Student: An asparagine in a target loop lies against several strands of this minibinder. The target is a DUF2150 family protein from Halobacteria.

Target sequence: MNDSTELLDLQKRQQKHDKEHHRDIFTLPYPERMNHYVLHFSKYVGRMSRDYADDDMRIEQIEKTLADSFIVGLAAANTLNLDLQNELEKMFGLEANGVAEWGEALNPADDVMDSEELKEWLFTRMASPAGRMANAMESLDHMEPMNTREVLEEETVEIISDLLIAAENLGTDLEEILDERWTEIEEESIL

Starting binder: MLPITIRLYQDRNFKDLGEDKEKILEAALEKFEEIVEDFDEEDIEEAFIDLNVYVDSDGKSYANISFDIVLKDGDSDLNFVRLDIDDLD

Folding the sequences together gives this model.
Amino acid sequence: MNDSTELLDLQKRQQKHDKEHHRDIFTLPYPERMNHYVLHFSKYVGRMSRDYADDDMRIEQIEKTLADSFIVGLAAANTLNLDLQNELEKMFGLEANGVAEWGEALNPADDVMDSEELKEWLFTRMASPAGRMANAMESLDHMEPMNTREVLEEETVEIISDLLIAAENLGTDLEEILDERWTEIEEESIL
Amino acid sequence: MLPITIRLYQDRNFKDLGEDKEKILEAALEKFEEIVEDFDEEDIEEAFIDLNVYVDSDGKSYANISFDIVLKDGDSDLNFVRLDIDDLD
């Protein structure tokens, strides 16, 4: 990849993936789709905890967890009808054009983490959003007042921002690992 | 004729859109027509319009809308719009 892919291009790619390969989820009502993604994100936070605890963890396993989490983040953003580019600009007061440029803008070069620091950072950054999203989904069931939408939107954007930072710190070509992961998932599909 | 699927979700705390439902749908369809103008109709397979209607912490209603223009090659041209319902005329 010689130019960085834009977030909207990734959102479009995920939309196509969901319509072609996860039709059963794509056709569900909004609350059920969001619950599906919240549960998957919680699973990936659990994997991040395992990765943090494993001194022998290979970078490819970290990259797979990163890709899986990002895919769920894209699907959640699409379900919430969020323009991630616009939301990142609003949340951080920054401008960037593609995923690599976002990773750099969100994580200035002087703030480099090694892989052990990154595993700890990623797990600790993701645990709170997972809990807050789960609470938001539970609140929908209990008829108690809560601005569930704002919580889900904020946490989805925060997750995407943290994953962009993580990819920058790993030196990972985010589009490449996403493309590989989409391919794996699509080949395993029982179309 | 272009197949269009329209899906509307209302936040459970949002009991009755009343006249606002028609205004939201009219505004969404108007925006959809603007978006479609950028395409040759022969290239479009179908379209989805997803409307999520919410109430903010100040009690004001808004809609987050996606327009998904599905092309005959299977690609999606995805567009997002936010409508503040109080600003609709």

What surrounds that asparagine?

Tutor: Target Asn81 hydrogen-bonds with binder Asp50, Asn64 and Ser66. All structures and binding outcomes here are computed, not measured.

Student: Binder Phe80 rests against target Leu8, Gln11, Asn81, Leu82 and Asp83. What does the mutation F80D do?

Tutor: It gives a far poorer predicted binder than the start, with no reliable placement on the target. Aspartate probably leaves the nonpolar surface uncovered while bringing negative charge near target Asp83.

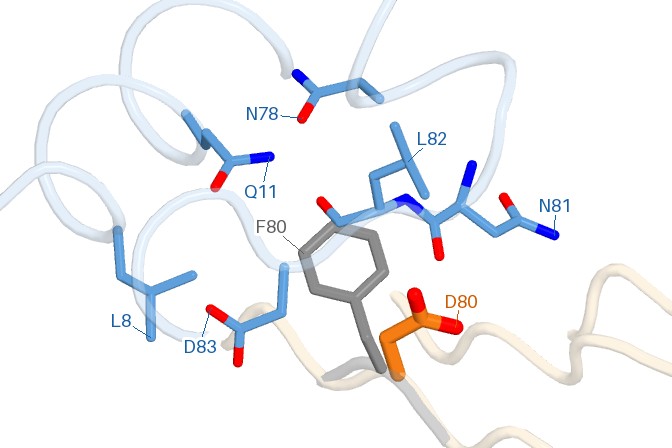
F80D is overlaid on the earlier pose near target Leu8, Asn81, Leu82 and Asp83, with the old side chain gray, the new one orange and target residues blue. In every panel, a dashed line is a polar contact in that particular model; the text follows the consensus of the predictions, so the two can differ.

Student: What about V55A, I65S and L78E together? Val55 grazes target Asn147, Ile65 grazes target Asn81, and Leu78 lies against target Gln11 and Gln15.

Tutor: That candidate scores far below the start, and its bound position is uncertain. Losing hydrophobic side chains may disturb both sheet and interface, but no single mutation can be blamed.

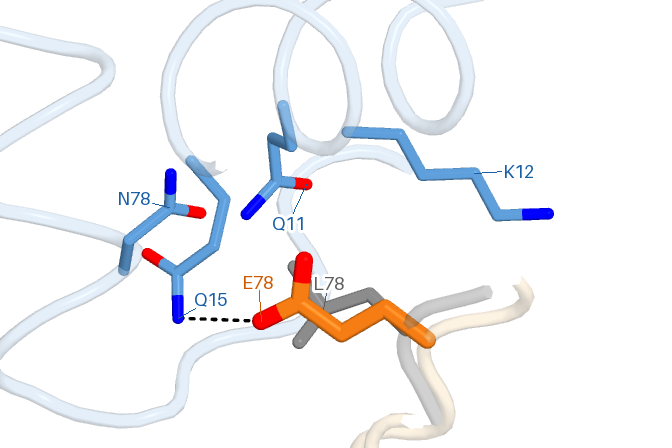
L78E is shown with target Gln11, Lys12 and Gln15.

Student: Binder Val70 only brushes target Lys19. How does V70I fare?

Tutor: It is predicted to be harmful. Isoleucine makes fuller contact with that lysine, but binder Arg12 loses its hydrogen bond to the backbone of target Leu140. The local contacts don't explain the decline.

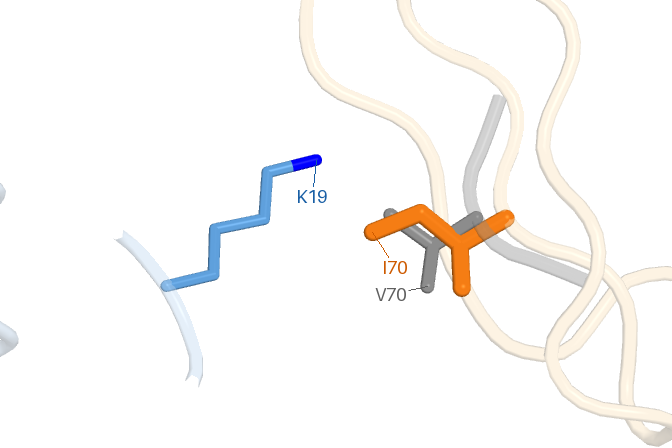
V70I is shown beside target Lys19.

Student: And L78H, replacing the leucine against target Gln11 and Gln15?

Tutor: By the model, it is far less likely to bind than the start. Histidine touches target Lys12 and Gln15, leaving Gln11. Binder Gly74 gains a backbone hydrogen bond to target Lys16, but binder Asp75 and Ser76 lose their lysine partners. A polar ring seems a poor fit here.

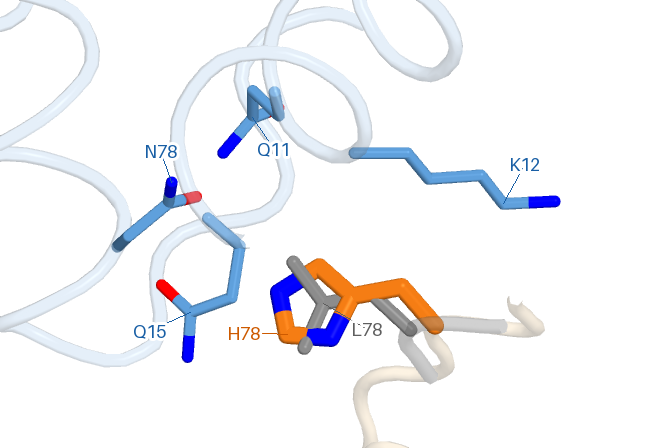
L78H appears with target Gln11, Lys12 and Gln15.

Student: What does L78Q do at that same leucine?

Tutor: It scores below the start. Glutamine leans on target Lys12 instead, and although binder Ser57 gains a hydrogen bond, binder Ser66, Asp75 and Ser76 lose polar contacts. Leucine's nonpolar branch probably seats this strand better against the target helix.

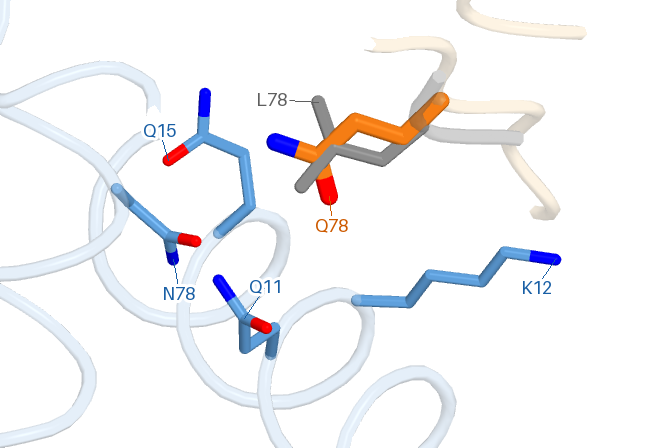
L78Q appears with target Gln11, Lys12 and Gln15.

Student: Binder Ser66 sits against target Asn81 and hydrogen-bonds to it. What happens with S66Y?

Tutor: The mutation is predicted to be very harmful, leaving no dependable bound arrangement. Tyrosine is probably too bulky to put its hydroxyl where serine does.

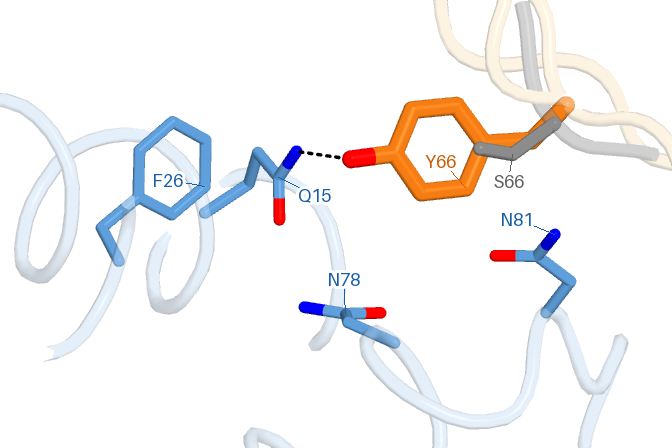
S66Y is shown among target Gln15, Phe26, Asn78 and Asn81.

Student: How about D56E, V70Y and F80I? Asp56 and Val70 skim target Glu150 and Lys19 respectively, while Phe80 spans the target's Leu8 and Asn81 patch.

Tutor: This scores about level with the start, which remains the running best. Glu56 nears the like charges of target Glu150 and Glu153, and Tyr70 lies along target Lys16 and Lys19. Ile80 retains target Asn81, Leu82 and Asp83, suggesting another hydrophobic residue can serve there, though its companions may compensate.

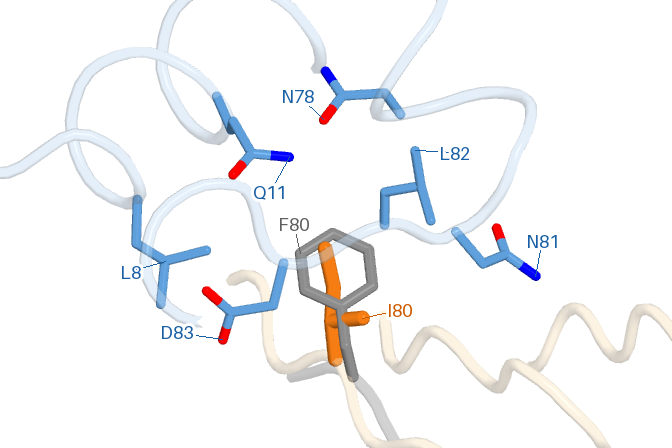
F80I is shown with target Leu8, Asn81, Leu82 and Asp83.

Student: Binder Ser76 touches target Gln15 and hydrogen-bonds to target Lys19. What about S76I?

Tutor: It is a better predicted binder and becomes the running best. Isoleucine nestles against target Lys12 and Gln15. Their side chains have nonpolar stretches, and covering these plausibly outweighs losing the hydrogen bond and binder Asp75's salt bridge.

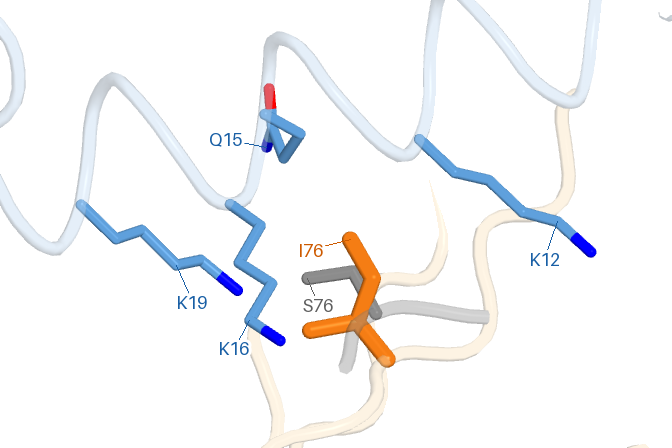
S76I appears with target Lys12, Gln15, Lys16 and Lys19.

Student: What do D56T, N64R and I65V do on that background? Asp56 is near target Glu150, Asn64 hydrogen-bonds to target Asn81 and Glu153, and Ile65 grazes that asparagine.

Tutor: Together they are predicted to be harmless, and are not kept. Thr56 contacts target Glu150, and Val65 changes little. Arg64 forms salt bridges with target Glu87 and Glu153, perhaps offset by repulsion from target Lys90 and Arg149.

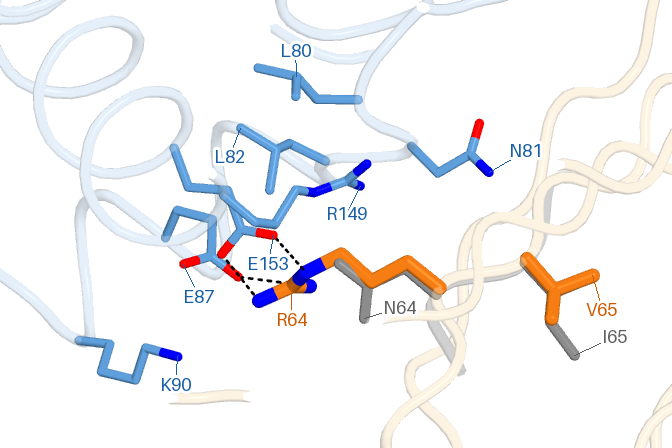
N64R and I65V are shown with target Asn81, Glu87, Lys90, Arg149 and Glu153.

Student: And Y9R, N52S and D56S? Tyr9 rests on target Tyr30 and Pro31, Asn52 touches target Arg149 and bonds to target Thr79's backbone, and Asp56 neighbors target Glu150.

Tutor: The candidate scores below the running best. Arg9 keeps target Tyr30 and bonds to Thr79's backbone but leaves Pro31. Ser52 bonds to target Arg149, and Ser56 hardly reaches target Glu150. Lost aromatic packing may contribute, though the effects aren't separable.

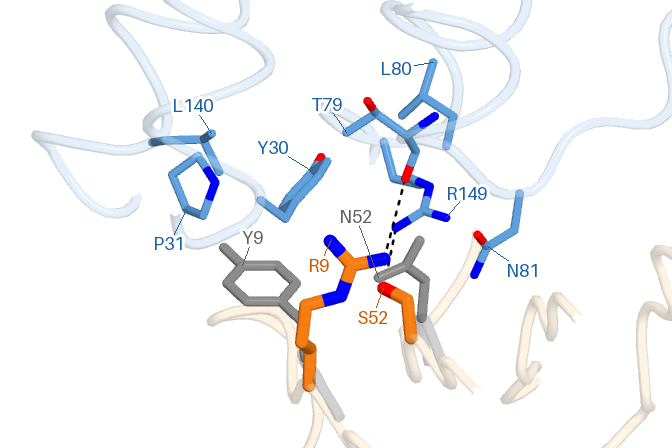
N52S and Y9R appear with target Tyr30, Pro31, Thr79 and Arg149.

Student: What about N64R alone, replacing the partner of target Asn81 and Glu153?

Tutor: It is about as likely to bind, by the model, and is not carried forward. The backbone bond to target Asn81 survives, and the same salt bridges and like charges appear, while binder Asn52 loses contacts. Gains and costs seem to cancel.

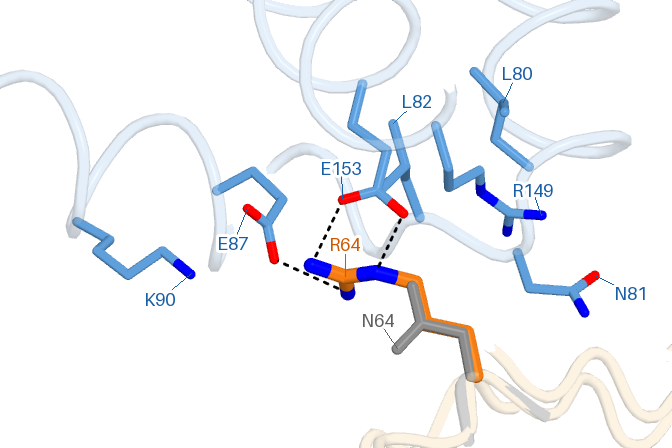
N64R is shown with target Asn81, Glu87, Lys90, Arg149 and Glu153.

Student: N52G removes the side chain beside target Thr79 and Arg149. What follows?

Tutor: A far poorer predicted binder. Glycine loses both contacts and only grazes target Asn81. Its flexibility may also loosen the strand.

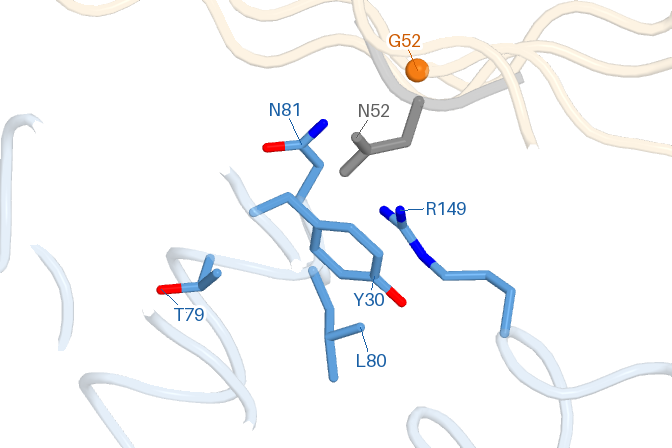
N52G appears with target Thr79, Asn81 and Arg149.

Student: How do D56N, D68H and L78F fare? Asp56 neighbors target Glu150, Asp68 bonds to target Gln15 and pairs with Lys19, and Leu78 now touches target Gln11 and Lys12.

Tutor: They score far below the running best, with no trustworthy complex. Losing the salt bridge or crowding position 78 could each be responsible.

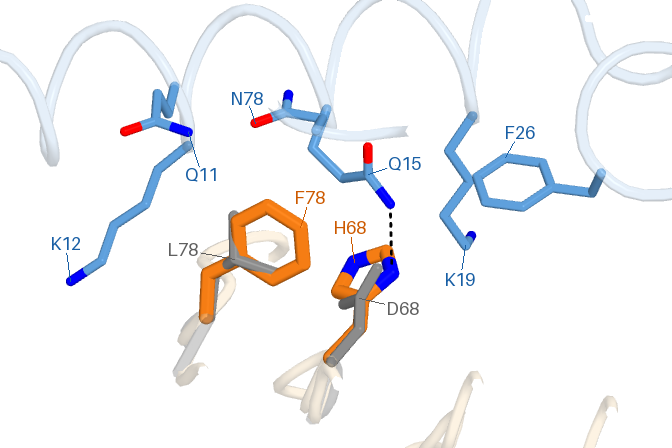
L78F and D68H are shown with target Gln11, Lys12, Gln15 and Lys19.

Student: Binder Met1 has no lasting contact with the target. What does M1G do?

Tutor: It is predicted to be harmless, and is not kept. Glycine makes no stable contact either, so this terminus probably matters little.

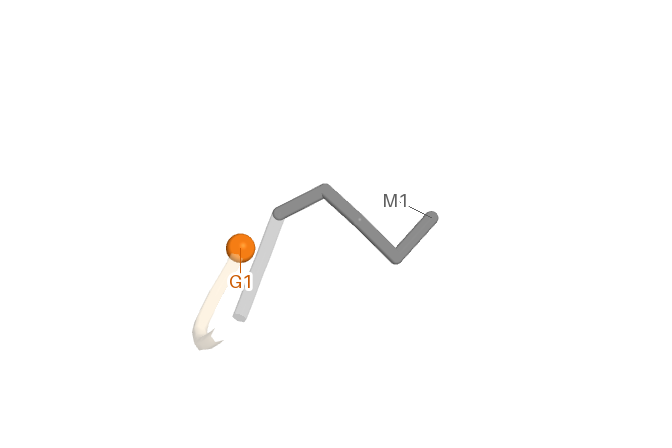
M1G is shown with no target residue close enough to draw.

Student: What about R7T, D56T and N79Q? Arg7 bonds to target Phe26's backbone but sits near target Arg33, Asp56 is near target Glu150, and Asn79 has no regular target partner.

Tutor: The combination is predicted to be helpful and becomes the running best. Thr56 rests on target Glu150, while Thr7 and Gln79 make no consistent contact. Binder Asn52 switches its hydrogen bond to target Arg149. Relief of like-charge repulsion is plausible, but no mutation is isolated, and the earlier combination containing D56T shows no gain.

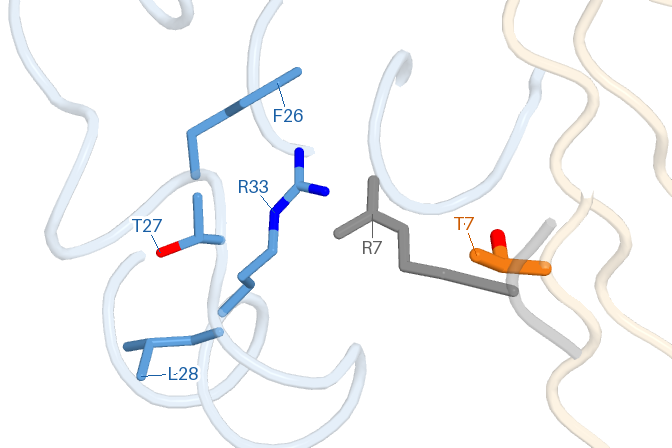
R7T appears with target Phe26 and Arg33.

Student: Binder Asp11, in a loop, lightly touches target Tyr30 and Arg149. And D11N?

Tutor: It is less likely to bind, by the model. Asparagine instead brushes target Glu144, which binder Arg12 now contacts too. The negative charge may help hold this loop near target Arg149.

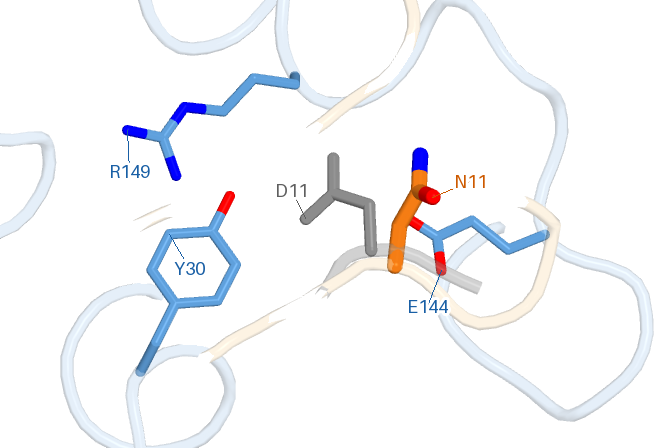
D11N is shown with target Tyr30, Glu144 and Arg149.

Student: Binder Ile76 now covers target Lys12, Gln15 and Lys16. What does I76F change?

Tutor: It scores about the same, so isoleucine stays. The ring also reaches target Lys19, but binder Leu78 loses target Gln11. Either hydrophobic side chain seems adequate.

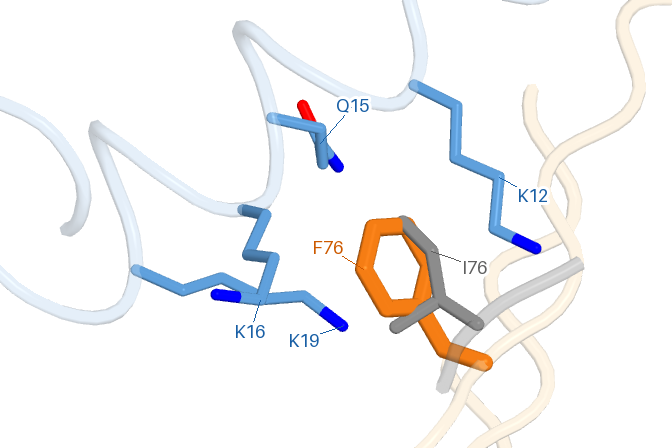
I76F appears with target Lys12, Gln15, Lys16 and Lys19.

Student: How about D11E, E26K and T56N? Asp11 skims target Tyr30 and Arg149, helical Glu26 has no persistent target contact, and Thr56 touches target Glu150.

Tutor: They are predicted to be harmless together, and the running best stands. Glu11 hydrogen-bonds to target Tyr30 and forms a salt bridge with Arg149, Asn56 bonds to target Glu150, and Lys26 stays clear. The new polar bonds may only repay the cost of shedding water.

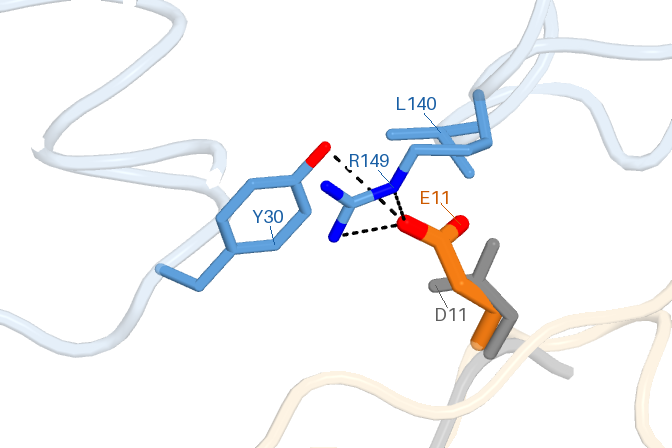
D11E is shown with target Tyr30, Leu140 and Arg149.

Student: Which design is best overall?

Tutor: The one carrying R7T, D56T, S76I and N79Q, a far better predicted binder than the start.

Final sequence: MLPITITLYQDRNFKDLGEDKEKILEAALEKFEEIVEDFDEEDIEEAFIDLNVYVTSDGKSYANISFDIVLKDGDIDLQFVRLDIDDLD

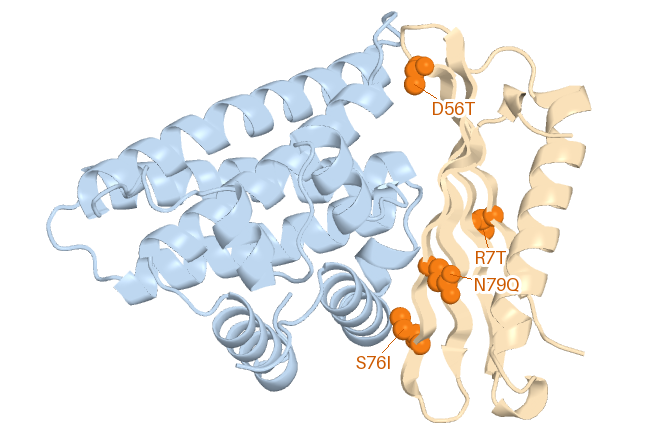
The whole final complex shows the target pale blue, the binder pale orange and side chains that differ from the start as orange spheres.

Student: So what does this target want from a binder?

Tutor: The predictions favor a sheet that hydrogen-bonds to target Asn81 through the backbone at binder positions 50 and 64 and a small serine at 66. They favor hydrophobic residues along the target's Leu8 to Lys16 stretch: isoleucine or phenylalanine at 76, leucine at 78, and phenylalanine, or possibly isoleucine, at 80.

Around these, they favor keeping binder Tyr9 on target Tyr30 and Pro31, binder Asn52 and an acidic residue 11 near target Arg149, and binder Asp68 by target Lys19. Neutral residues at 7 and 56 look suitable, though the evidence for 7, 9, 56 and 68 comes from combined mutations. The predictions disfavor aspartate at 80, polar residues at 78, bulk at 66 and glycine at 52, and extra salt bridges bring no assured gain.